A glutamate, the last of three acidic residues in a row, sat on a loop at the heart of this site on CutA, a bacterial divalent-cation tolerance protein. On one side lay a helix, and on the other, strands bearing a tyrosine and a tryptophan. The binder was an antibody Fv, numbered sequentially along each chain.

The target sequence: MSDALVVLVTVGEATAGLSLGRSLVEEGLAACVQVIPGGTAIYRWRGAVHVEPQVQLIIKTTAAAWPALQARIVALHDDETPEILALPVTDGLPAYLAWLKDAAA

The starting antibody: VH: EVQLVQSGAEVKKPGESLKISCKGSGYSFGLLSVGWVRQMPGKGLEWMGIILPQFSLTRYSPSFQGQVTISADKSISTAYLQWSSLKASDTAMYYCARGFEGPSGRPFAIWGQGTMVTVSS VL: DIQMTQSPSTLSASVGDRVTITCRASQSISSYLAWYQQRPGKAPKLLIYKASSLASGVPSRFSGSGSGTEFTLTISSLQPDDFATYYCQHQRNSESPGTFGQGTKVEIK

A model of the two together, with the target as the first chain:
């Protein structure tokens, strides 16, 4: 099976997402980071419903890079407990998966 | 009850080593960062550095990089601040503080009581 | 590095007064700013996070506002327990130190 991962991370604004995404790609921890502005998070905290603008990052990486990627995101993120969710890639275009594996450590 | 309990006051001479501790209780120690903050007598707060115990990963203020070592032992829920060779200018109050349990931001949400370190000849 | 500048450095006020403390960041920190209170001889205590959200147990007379580079802490009616030193701290970009402002001491007039 593929050892590729899609990692979902949110940040508070586009500039933070661009900075984080650039760092992750430059350091070889991610093959690609998409920064998608215009999101809204709706969640409950201490009995209240919160509505906040958010920017969605979609990160392509590997199982091998995942431990270092997670640590680096937590270190750079503006939130203490950031949304970081890893999703397995079950299948994909073989050439793209090969590139992804080579591009992320 | 969430608490950070720091080790007791220290009186030391220049050149001596020192390791002070910060024990967390009432929360899952490994999940939240612990930071160290210096306050020189009569002065403001200075961020020294932080540890992410889950990752054993440290960050230092440029002013403190190479001057101190921050570490943690998750098995006893304790963070440490350590000097290899104290200077008289290290005389200060040292606080540990835990990161935020909420969904956004990373303020220092819980503070230890402080450890006074006095370095004099 | 992001520098935080508070004003005023010292403030004299009476019980019941409205008190406003300003914090400026050298570059935008969005809403990633916290305010702390330190009473004499005590550890700091979190008052406000994310610029305007009250921490648990903090009285409603405290409020925060601002975003970008300019922020204020307001005490709507000063109480005896509020004579303390107040610090802001940016929390933008955890790779850089989250520096504190120099502090604002609120003293009894």
């Amino acid at each position: 099976m593929s050892d590729a991962l899609v990692v979902l991370v949110t940040v508070g604004e586009a500039t933070a997402g661009l900075s984080l995404g650039r760092s992750l790609v430059e350091e070889g921890l991610a093959a690609c980071v998409q920064v998608i502005p215009g999101g809204t998070a709706i969640y409950r905290w201490r009995g209240a419903v919160h509505v906040e603008p958010q920017v969605q990052l979609i990160i392509k990486t590997t199982a091998a890079a995942w431990p270092a990627l997670q640590a680096r995101i937590v270190a750079l993120h503006d939130d203490e407990t950031p949304e970081i969710l890893a999703l397995p890639v079950t299948d994909g275009l073989p050439a793209y998966l090969a590139w992804l594996k080579d591009a992320a450590a | 009850e969430v608490q950070l309990v720091q080790s007791g006051a220290e009186v030391k001479k220049p050149g001596e080593s020192l390791k002070i501790s910060c024990k967390g209780s009432g929360y899952s120690f490994g999940l939240l960062s612990v930071g160290w903050v210096r306050q020189m007598p009569g002065k403001g707060l200075e961020w020294m550095g932080i540890i992410l115990p889950q990752f054993s990963l440290t960050r230092y203020s440029p002013s403190f990089q190479g001057q101190v070592t921050i570490s943690a032992d998750k098995s006893i829920s304790t963070a440490y601040l350590q000097w290899s060779s104290l200077k008289a200018s290290d005389t200060a109050m040292y606080y540990c503080a835990r990161g935020f349990e909420g969904p956004s931001g990373r303020p220092f949400a819980i503070w230890g009581q402080g450890t006074m370190v006095t370095v004099s000849s | 590095d992001i520098q935080m500048t508070q004003s005023p450095s010292t403030l004299s006020a009476s019980v019941g007064d409205r008190v406003t403390i300003t914090c400026r960041a050298s570059q935008s920190i969005s809403s990633y700013l916290a305010w702390y209170q330190q009473r004499p001889g005590k550890a700091p205590k979190l008052l406000i996070y994310k610029a305007s959200s009250l921490a648990s147990g903090v009285p409603s007379r405290f409020s925060g506002s601002g975003s970008g580079t300019e922020f204020t802490l307001t005490i709507s009616s000063l109480q005896p327990d509020d004579f303390a030193t107040y610090y802001c701290q940016h929390q933008r970009n955890s790779e850089s130190p989250g520096t504190f402002g120099q502090g604002t001491k609120v003293e009894i007039k």

Nothing here was measured: the structures were predicted, and each outcome reflects how a model rated the variant's interface.

At the start, heavy-chain L32, S33 and R106 surrounded that glutamate, the target's E80. Heavy-chain CDR-H3 reached the target's Y43 and W45, F55 of the same chain lay on the helix, and the light chain paired charges with the target's E13, R72 and D78. Each round altered the best design so far, the incumbent.

Round one made three changes in heavy-chain CDR-H3: F100Y, G102F and P103K. The old phenylalanine and glycine only grazed the target around W45 and T81, while the proline rested on Y43 and W45. The variant underperformed in silico. Although F102 covered both target rings and Y100 hydrogen-bonded to R46, heavy-chain R106 lost its salt bridge to E80, which may have outweighed those gains.

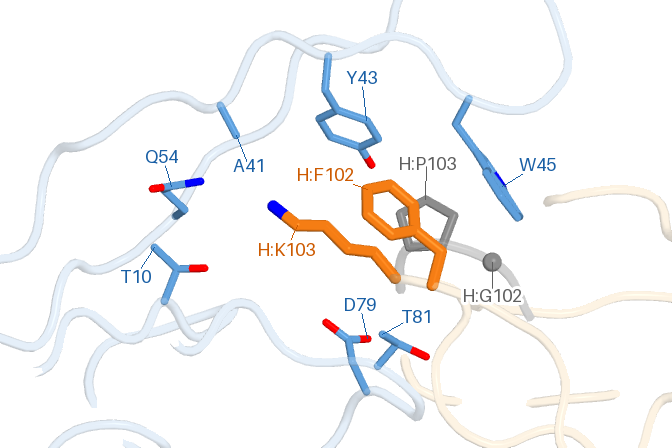
Heavy-chain P103K and G102F near the target's Y43, W45 and T81, with old side chains gray, new ones orange and target residues blue. Each close-up shows one of several predicted models, with close polar atoms joined by dashes; the discussion ignores those that don't recur across predictions.

Round two tried heavy-chain R59W, S104I and G105K. R59 had brushed the target's A75 and S104 its E52 and D79, while the backbone of G105 hydrogen-bonded to D79 and E80. This design was far inferior by the score, and the model could not place it reliably. Crowding at the glycine was one possible cause, but the changes were not separated.

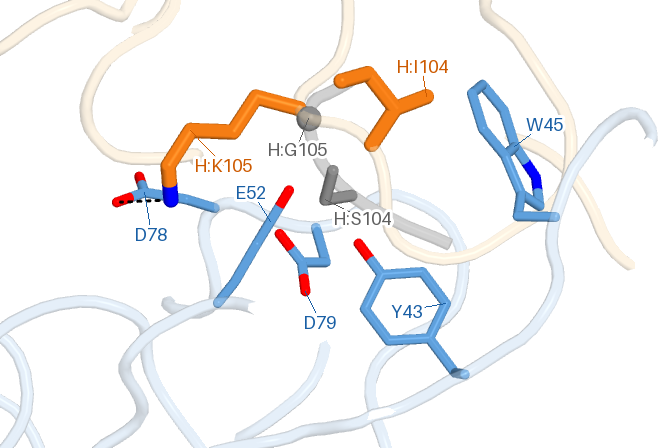
Heavy-chain G105K and S104I with the target's W45, E52, D78 and D79.

Round three took heavy-chain G102F alone, replacing the glycine that skimmed the target's W45 and T81. It was computed to be unfavorable. The ring settled against W45, but heavy-chain R106 again lost its bridge to E80 and its contact with D78. In this background, the added bulk seemed to disturb the loop's hold on the acidic stretch.

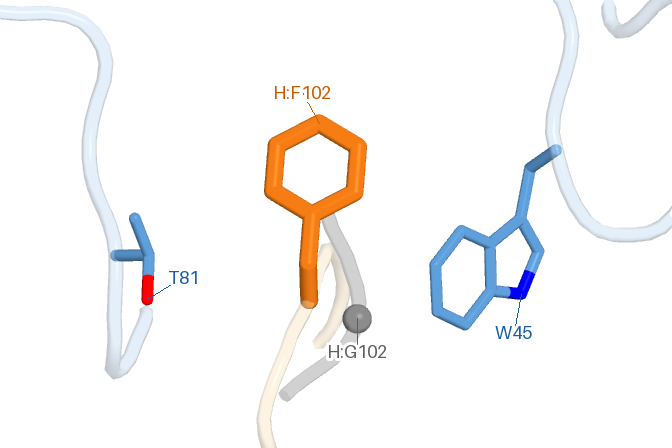
Heavy-chain G102F with the target's W45 and T81.

Round four combined heavy-chain L52K, G99P and P103K. L52 had only just reached the target's V74 and G99 its E80, while P103 lay on Y43 and W45. The variant outperformed the start in silico and became the incumbent. K52 leaned on V74 and engaged E80 through both a salt bridge and a hydrogen bond to its backbone. P99 nestled against E80, and K103 reached Q54 and bridged to E83. Positive charge plausibly suited this acidic surface, though no single change could claim the credit.

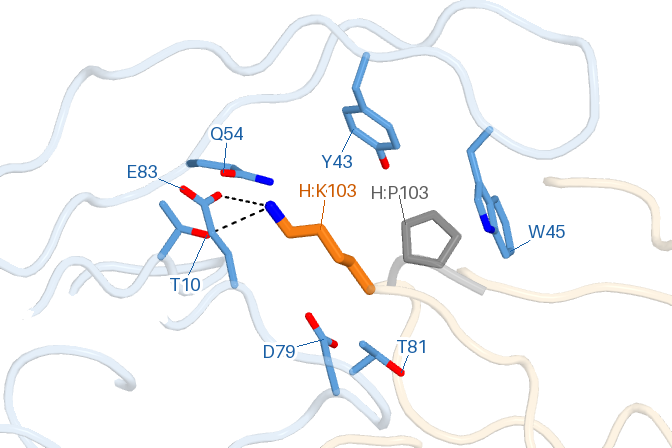
Heavy-chain P103K with the target's Y43, W45, Q54 and E83.

In round five came heavy-chain L32E, P99A and S104G. Both L32 and P99 sat against the target's E80, and S104 lightly touched D79. The set was expected to hurt binding. A99 kept its contact and the backbone of G104 bonded to D79, but E32 had little contact with E80. Putting one carboxylate near another was a likely cost, as was a floppier CDR-H3.

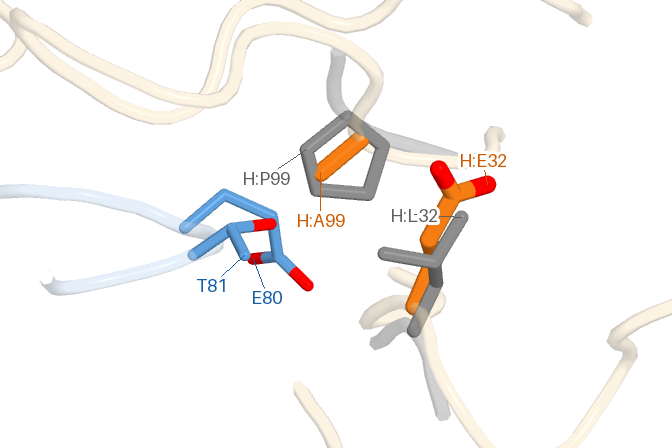
Heavy-chain L32E and P99A with the target's E80 and T81.

Round six joined heavy-chain K52N to light-chain S30A and S56E. K52 held the target's V74 and E80, S30 grazed E13, and S56 had no lasting partner. The score was essentially unchanged, and the incumbent stayed. N52 gave up the bonds to E80, while A30 rested on E13 and E56 formed a salt bridge with R46. Losses and gains may have cancelled, but the lysine was evidently not indispensable.

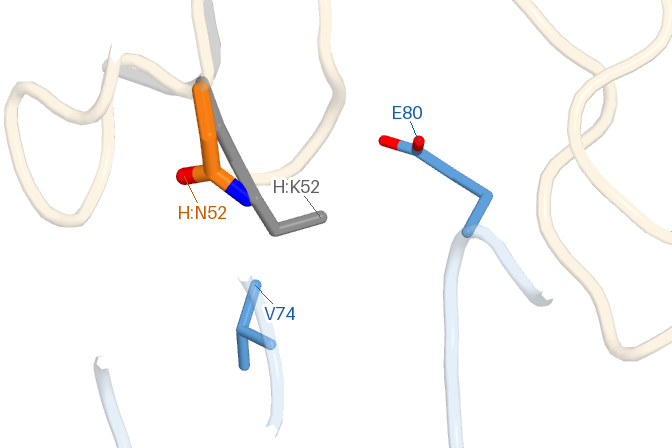
Heavy-chain K52N with the target's V74 and E80.

Round seven reworked CDR-H2 with heavy-chain K52R, F55Q and L57Y. Beside the lysine on the target's V74 and E80, F55 covered Q70, A71 and V74, and L57 covered V74 and A75. The result was inferior by the score. R52 reproduced the lysine's contacts, but Q55 kept only A71, and Y57 left V74 while bonding to the backbone of A75. Thinner nonpolar cover on the helix was the likeliest explanation.

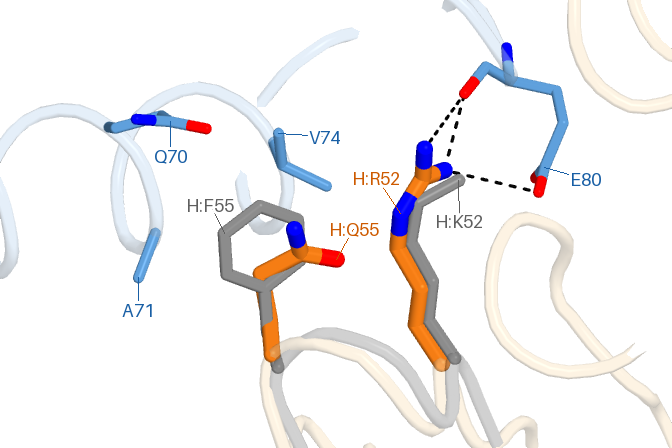
Heavy-chain K52R and F55Q with the target's Q70, A71, V74 and E80.

Round eight made one change, heavy-chain S33P, at a CDR-H1 serine that hydrogen-bonded to the target's E80 through both backbone and side chain. It was computed to be strongly unfavorable, and no dependable complex emerged. Proline has neither a backbone NH nor a hydroxyl, so it presumably left the carboxylate without those donors.

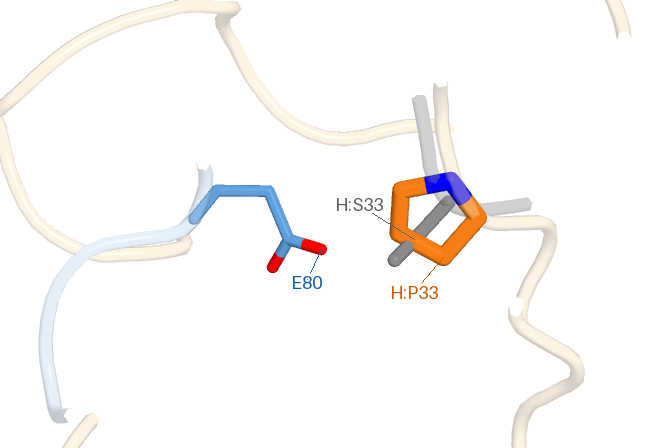
Heavy-chain S33P with the target's E80.

Round nine brought heavy-chain G30T, P99R and K103G. G30 had no regular target contact, P99 abutted E80, and K103 bonded to Q54 and E83. The variant fell far short of the incumbent in silico, with its placement left uncertain. Arginine may have been too large for the space beside E80, and glycine could not supply the lysine's bonds, but the blame could not be assigned.

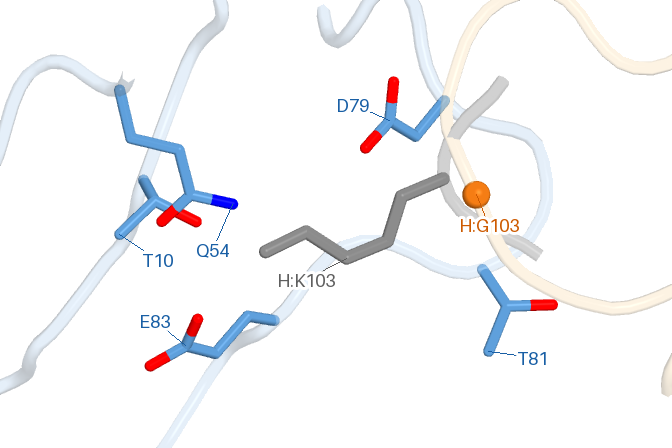
Heavy-chain K103G with the target's Q54, D79 and E83.

Round ten paired heavy-chain S33K with light-chain S30T and Y32T. S33 bonded to the target's E80, S30 brushed E13, and Y32 lay against D78. These changes were expected to hurt binding badly. The model found no trustworthy arrangement, so one could only infer that losing the serine's bonds, the tyrosine's cover or both had unsettled the acidic loop.

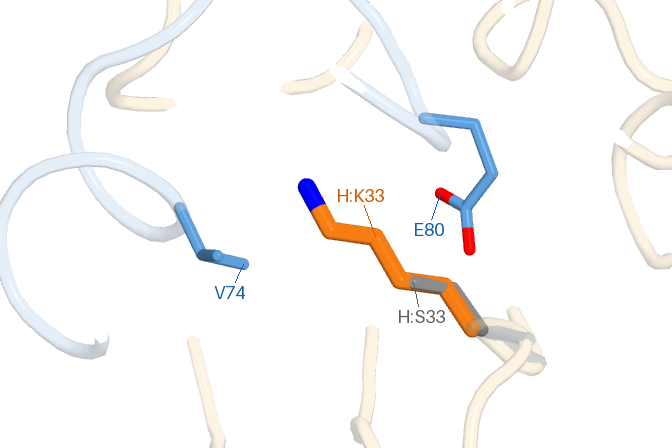
Heavy-chain S33K, with the variant laid onto the earlier design's pose beside the target's V74 and E80.

Round eleven tested light-chain S94F, at a CDR-L3 serine that in the incumbent hydrogen-bonded to the target's D78. The variant was superior by the score and took over as incumbent. F94 lay against A75 and made a backbone-to-backbone hydrogen bond with it. Heavy-chain CDR-H3 also shifted, with G102 bonding to E80 and G105 releasing its backbone bonds. The end of the helix apparently suited a broad nonpolar side chain.

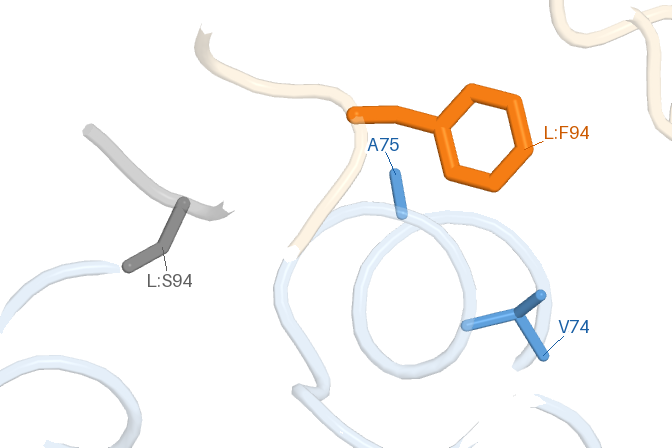
Light-chain S94F with the target's V74 and A75, the old binder laid onto the new pose.

Round twelve introduced heavy-chain F100L with light-chain R92E and E95L. F100 rested on the target's R46, R92 bridged to E13 and D78, and E95 bridged to R72 while touching L76. The design underperformed by a wide margin in silico. E92 now faced D78 with the same charge, L95 touched A75 but could not pair with R72, and L100 scarcely reached R46. Breaking the light chain's charge pairing probably did much of the damage.

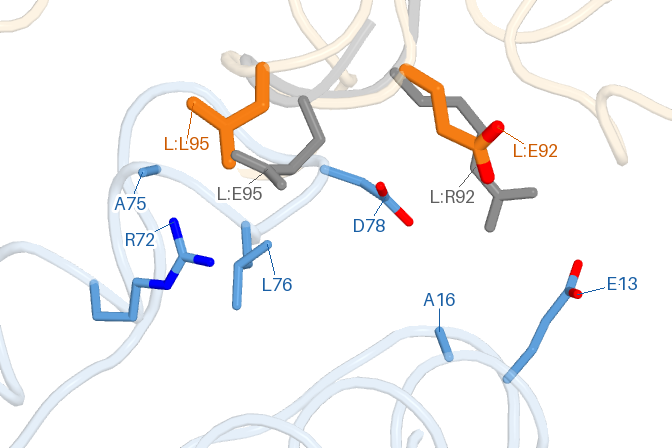
Light-chain R92E and E95L with the target's E13, R72, L76 and D78.

Round thirteen isolated heavy-chain F100Y, at the ring lying on the target's R46. It was computed to be about neutral and was not kept. Y100 touched W45 as well as R46, and heavy-chain G105 regained its backbone bonds. Either ring seemed acceptable here, and the extra contacts brought no clear benefit.

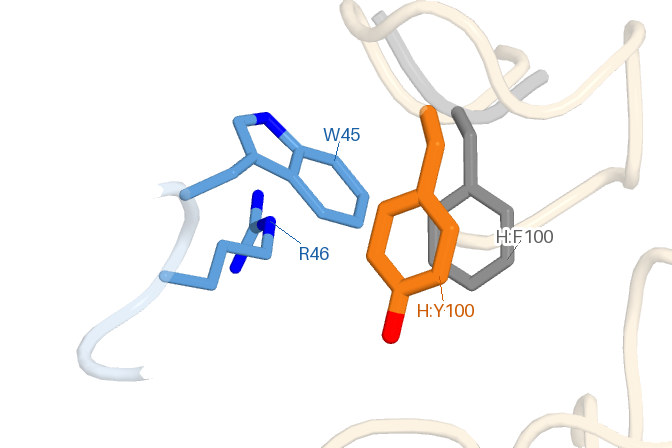
Heavy-chain F100Y with the target's W45 and R46.

Round fourteen made heavy-chain K103T, G105R and R106I. By then K103 lay on the target's Y43 and D79, G105 skimmed the acidic loop, and R106 bridged to E80 while bonding to the backbone of H77 and D79. The variant was markedly inferior by the score. R105 found a salt bridge with D78, but T103 and I106 made only glancing contact. A charge one position along apparently could not replace what had been removed.

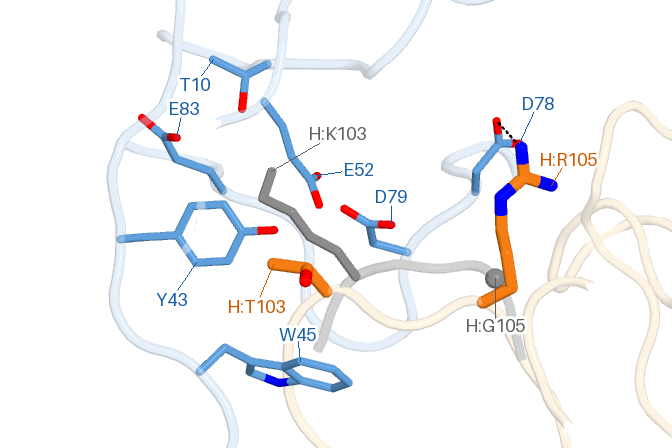
Heavy-chain K103T and G105R with the target's Y43, W45, D78 and D79.

Round fifteen combined heavy-chain L32K and F100T with light-chain Y32D. The old side chains lay against the target's E80, R46 and D78, respectively. The combination was computed to be highly unfavorable and yielded no reliable structure of the complex. Nonpolar cover had been stripped from each spot, and an aspartate near D78 might have added repulsion.

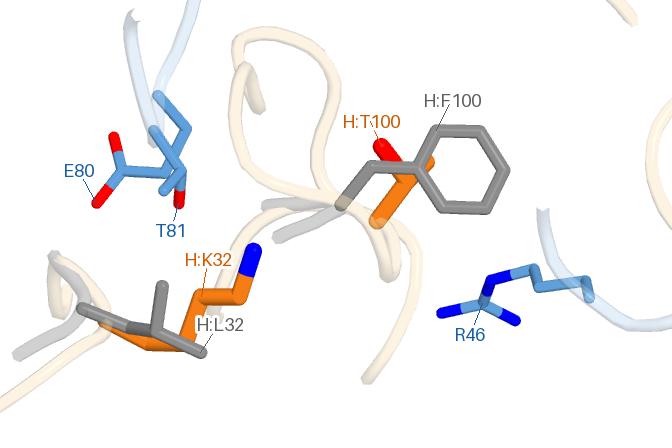
Heavy-chain L32K and F100T, with the variant laid onto the earlier design's pose near the target's R46, E80 and T81.

Round sixteen examined heavy-chain S33K alone, again replacing the serine bonded to the target's E80. It greatly underperformed in silico, and the model could not settle on a placement. This change might therefore have sufficed to sink round ten. With proline also rejected, the position seemed to need a small hydrogen-bond donor, and an opposite charge was no substitute.

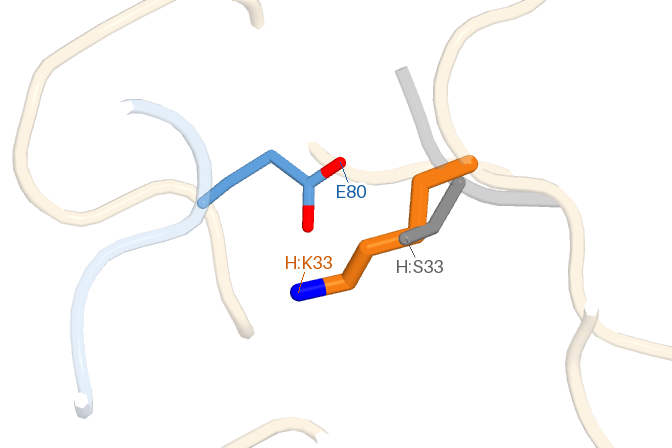
Heavy-chain S33K, with the variant laid onto the earlier design's pose at the target's E80.

Round seventeen put heavy-chain F100Y and G102F together with light-chain S31K. F100 lay on the target's R46, the backbone of G102 bonded to E80, and S31 had no consistent contact. The set was expected to help binding and became the incumbent. F102 spread over Y43, W45 and T81, with backbone bonds to E80 and T81, and Y100 covered W45 and R46. K31 merely grazed G12, while light-chain K50 gained a bridge to E52. Unlike in rounds one and three, heavy-chain R106 kept its bridge to E80. The altered background may have let the ring fit, though its contribution was not isolated here.

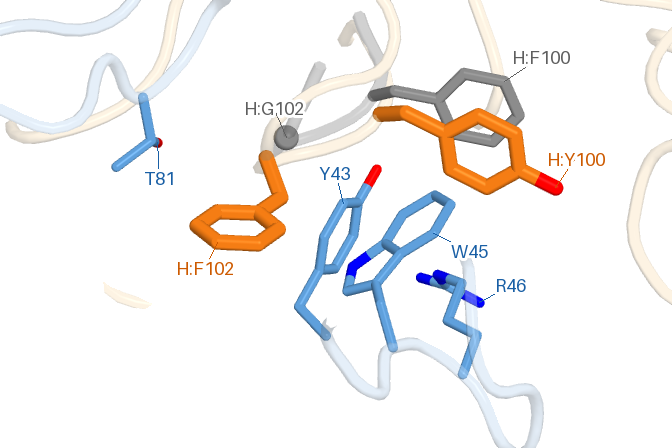
Heavy-chain G102F and F100Y with the target's Y43, W45, R46 and T81.

That design was the best overall, far superior to the start by the score and with a confidently predicted interface. It carried heavy-chain L52K, G99P, F100Y, G102F and P103K, plus light-chain S31K and S94F.

The final antibody: VH: EVQLVQSGAEVKKPGESLKISCKGSGYSFGLLSVGWVRQMPGKGLEWMGIIKPQFSLTRYSPSFQGQVTISADKSISTAYLQWSSLKASDTAMYYCARPYEFKSGRPFAIWGQGTMVTVSS VL: DIQMTQSPSTLSASVGDRVTITCRASQSISKYLAWYQQRPGKAPKLLIYKASSLASGVPSRFSGSGSGTEFTLTISSLQPDDFATYYCQHQRNFESPGTFGQGTKVEIK

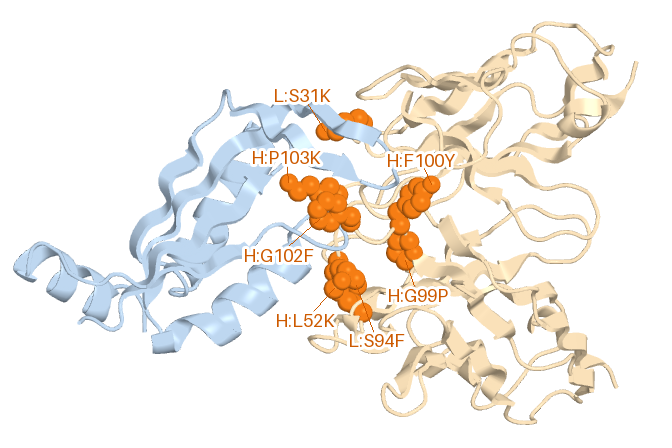
The whole final complex, with the target pale blue, the binder pale orange and side chains that differ from the start as orange spheres.

What the predictions favored, above all, was a close fit around the target's E80: a small donor at heavy-chain 33, arginine at 106, and leucine and proline alongside at 32 and 99. Lysines at heavy-chain 52 and 103 complemented the acidic surface, though the first was replaceable. The target's helix favored nonpolar cover from heavy-chain F55 and L57 and light-chain F94. Its Y43, W45 and R46 accepted aromatic rings at heavy-chain 100 and 102, the latter only in a design that kept R106 paired with E80. On the light chain, the favored pattern was arginine at 92 facing the target's E13 and D78, tyrosine at 32 against D78, and glutamate at 95 facing R72. The predictions argued against proline or lysine at heavy-chain 33, acidic side chains beside the acidic loop, and new contacts bought at the expense of that arginine's hold on E80.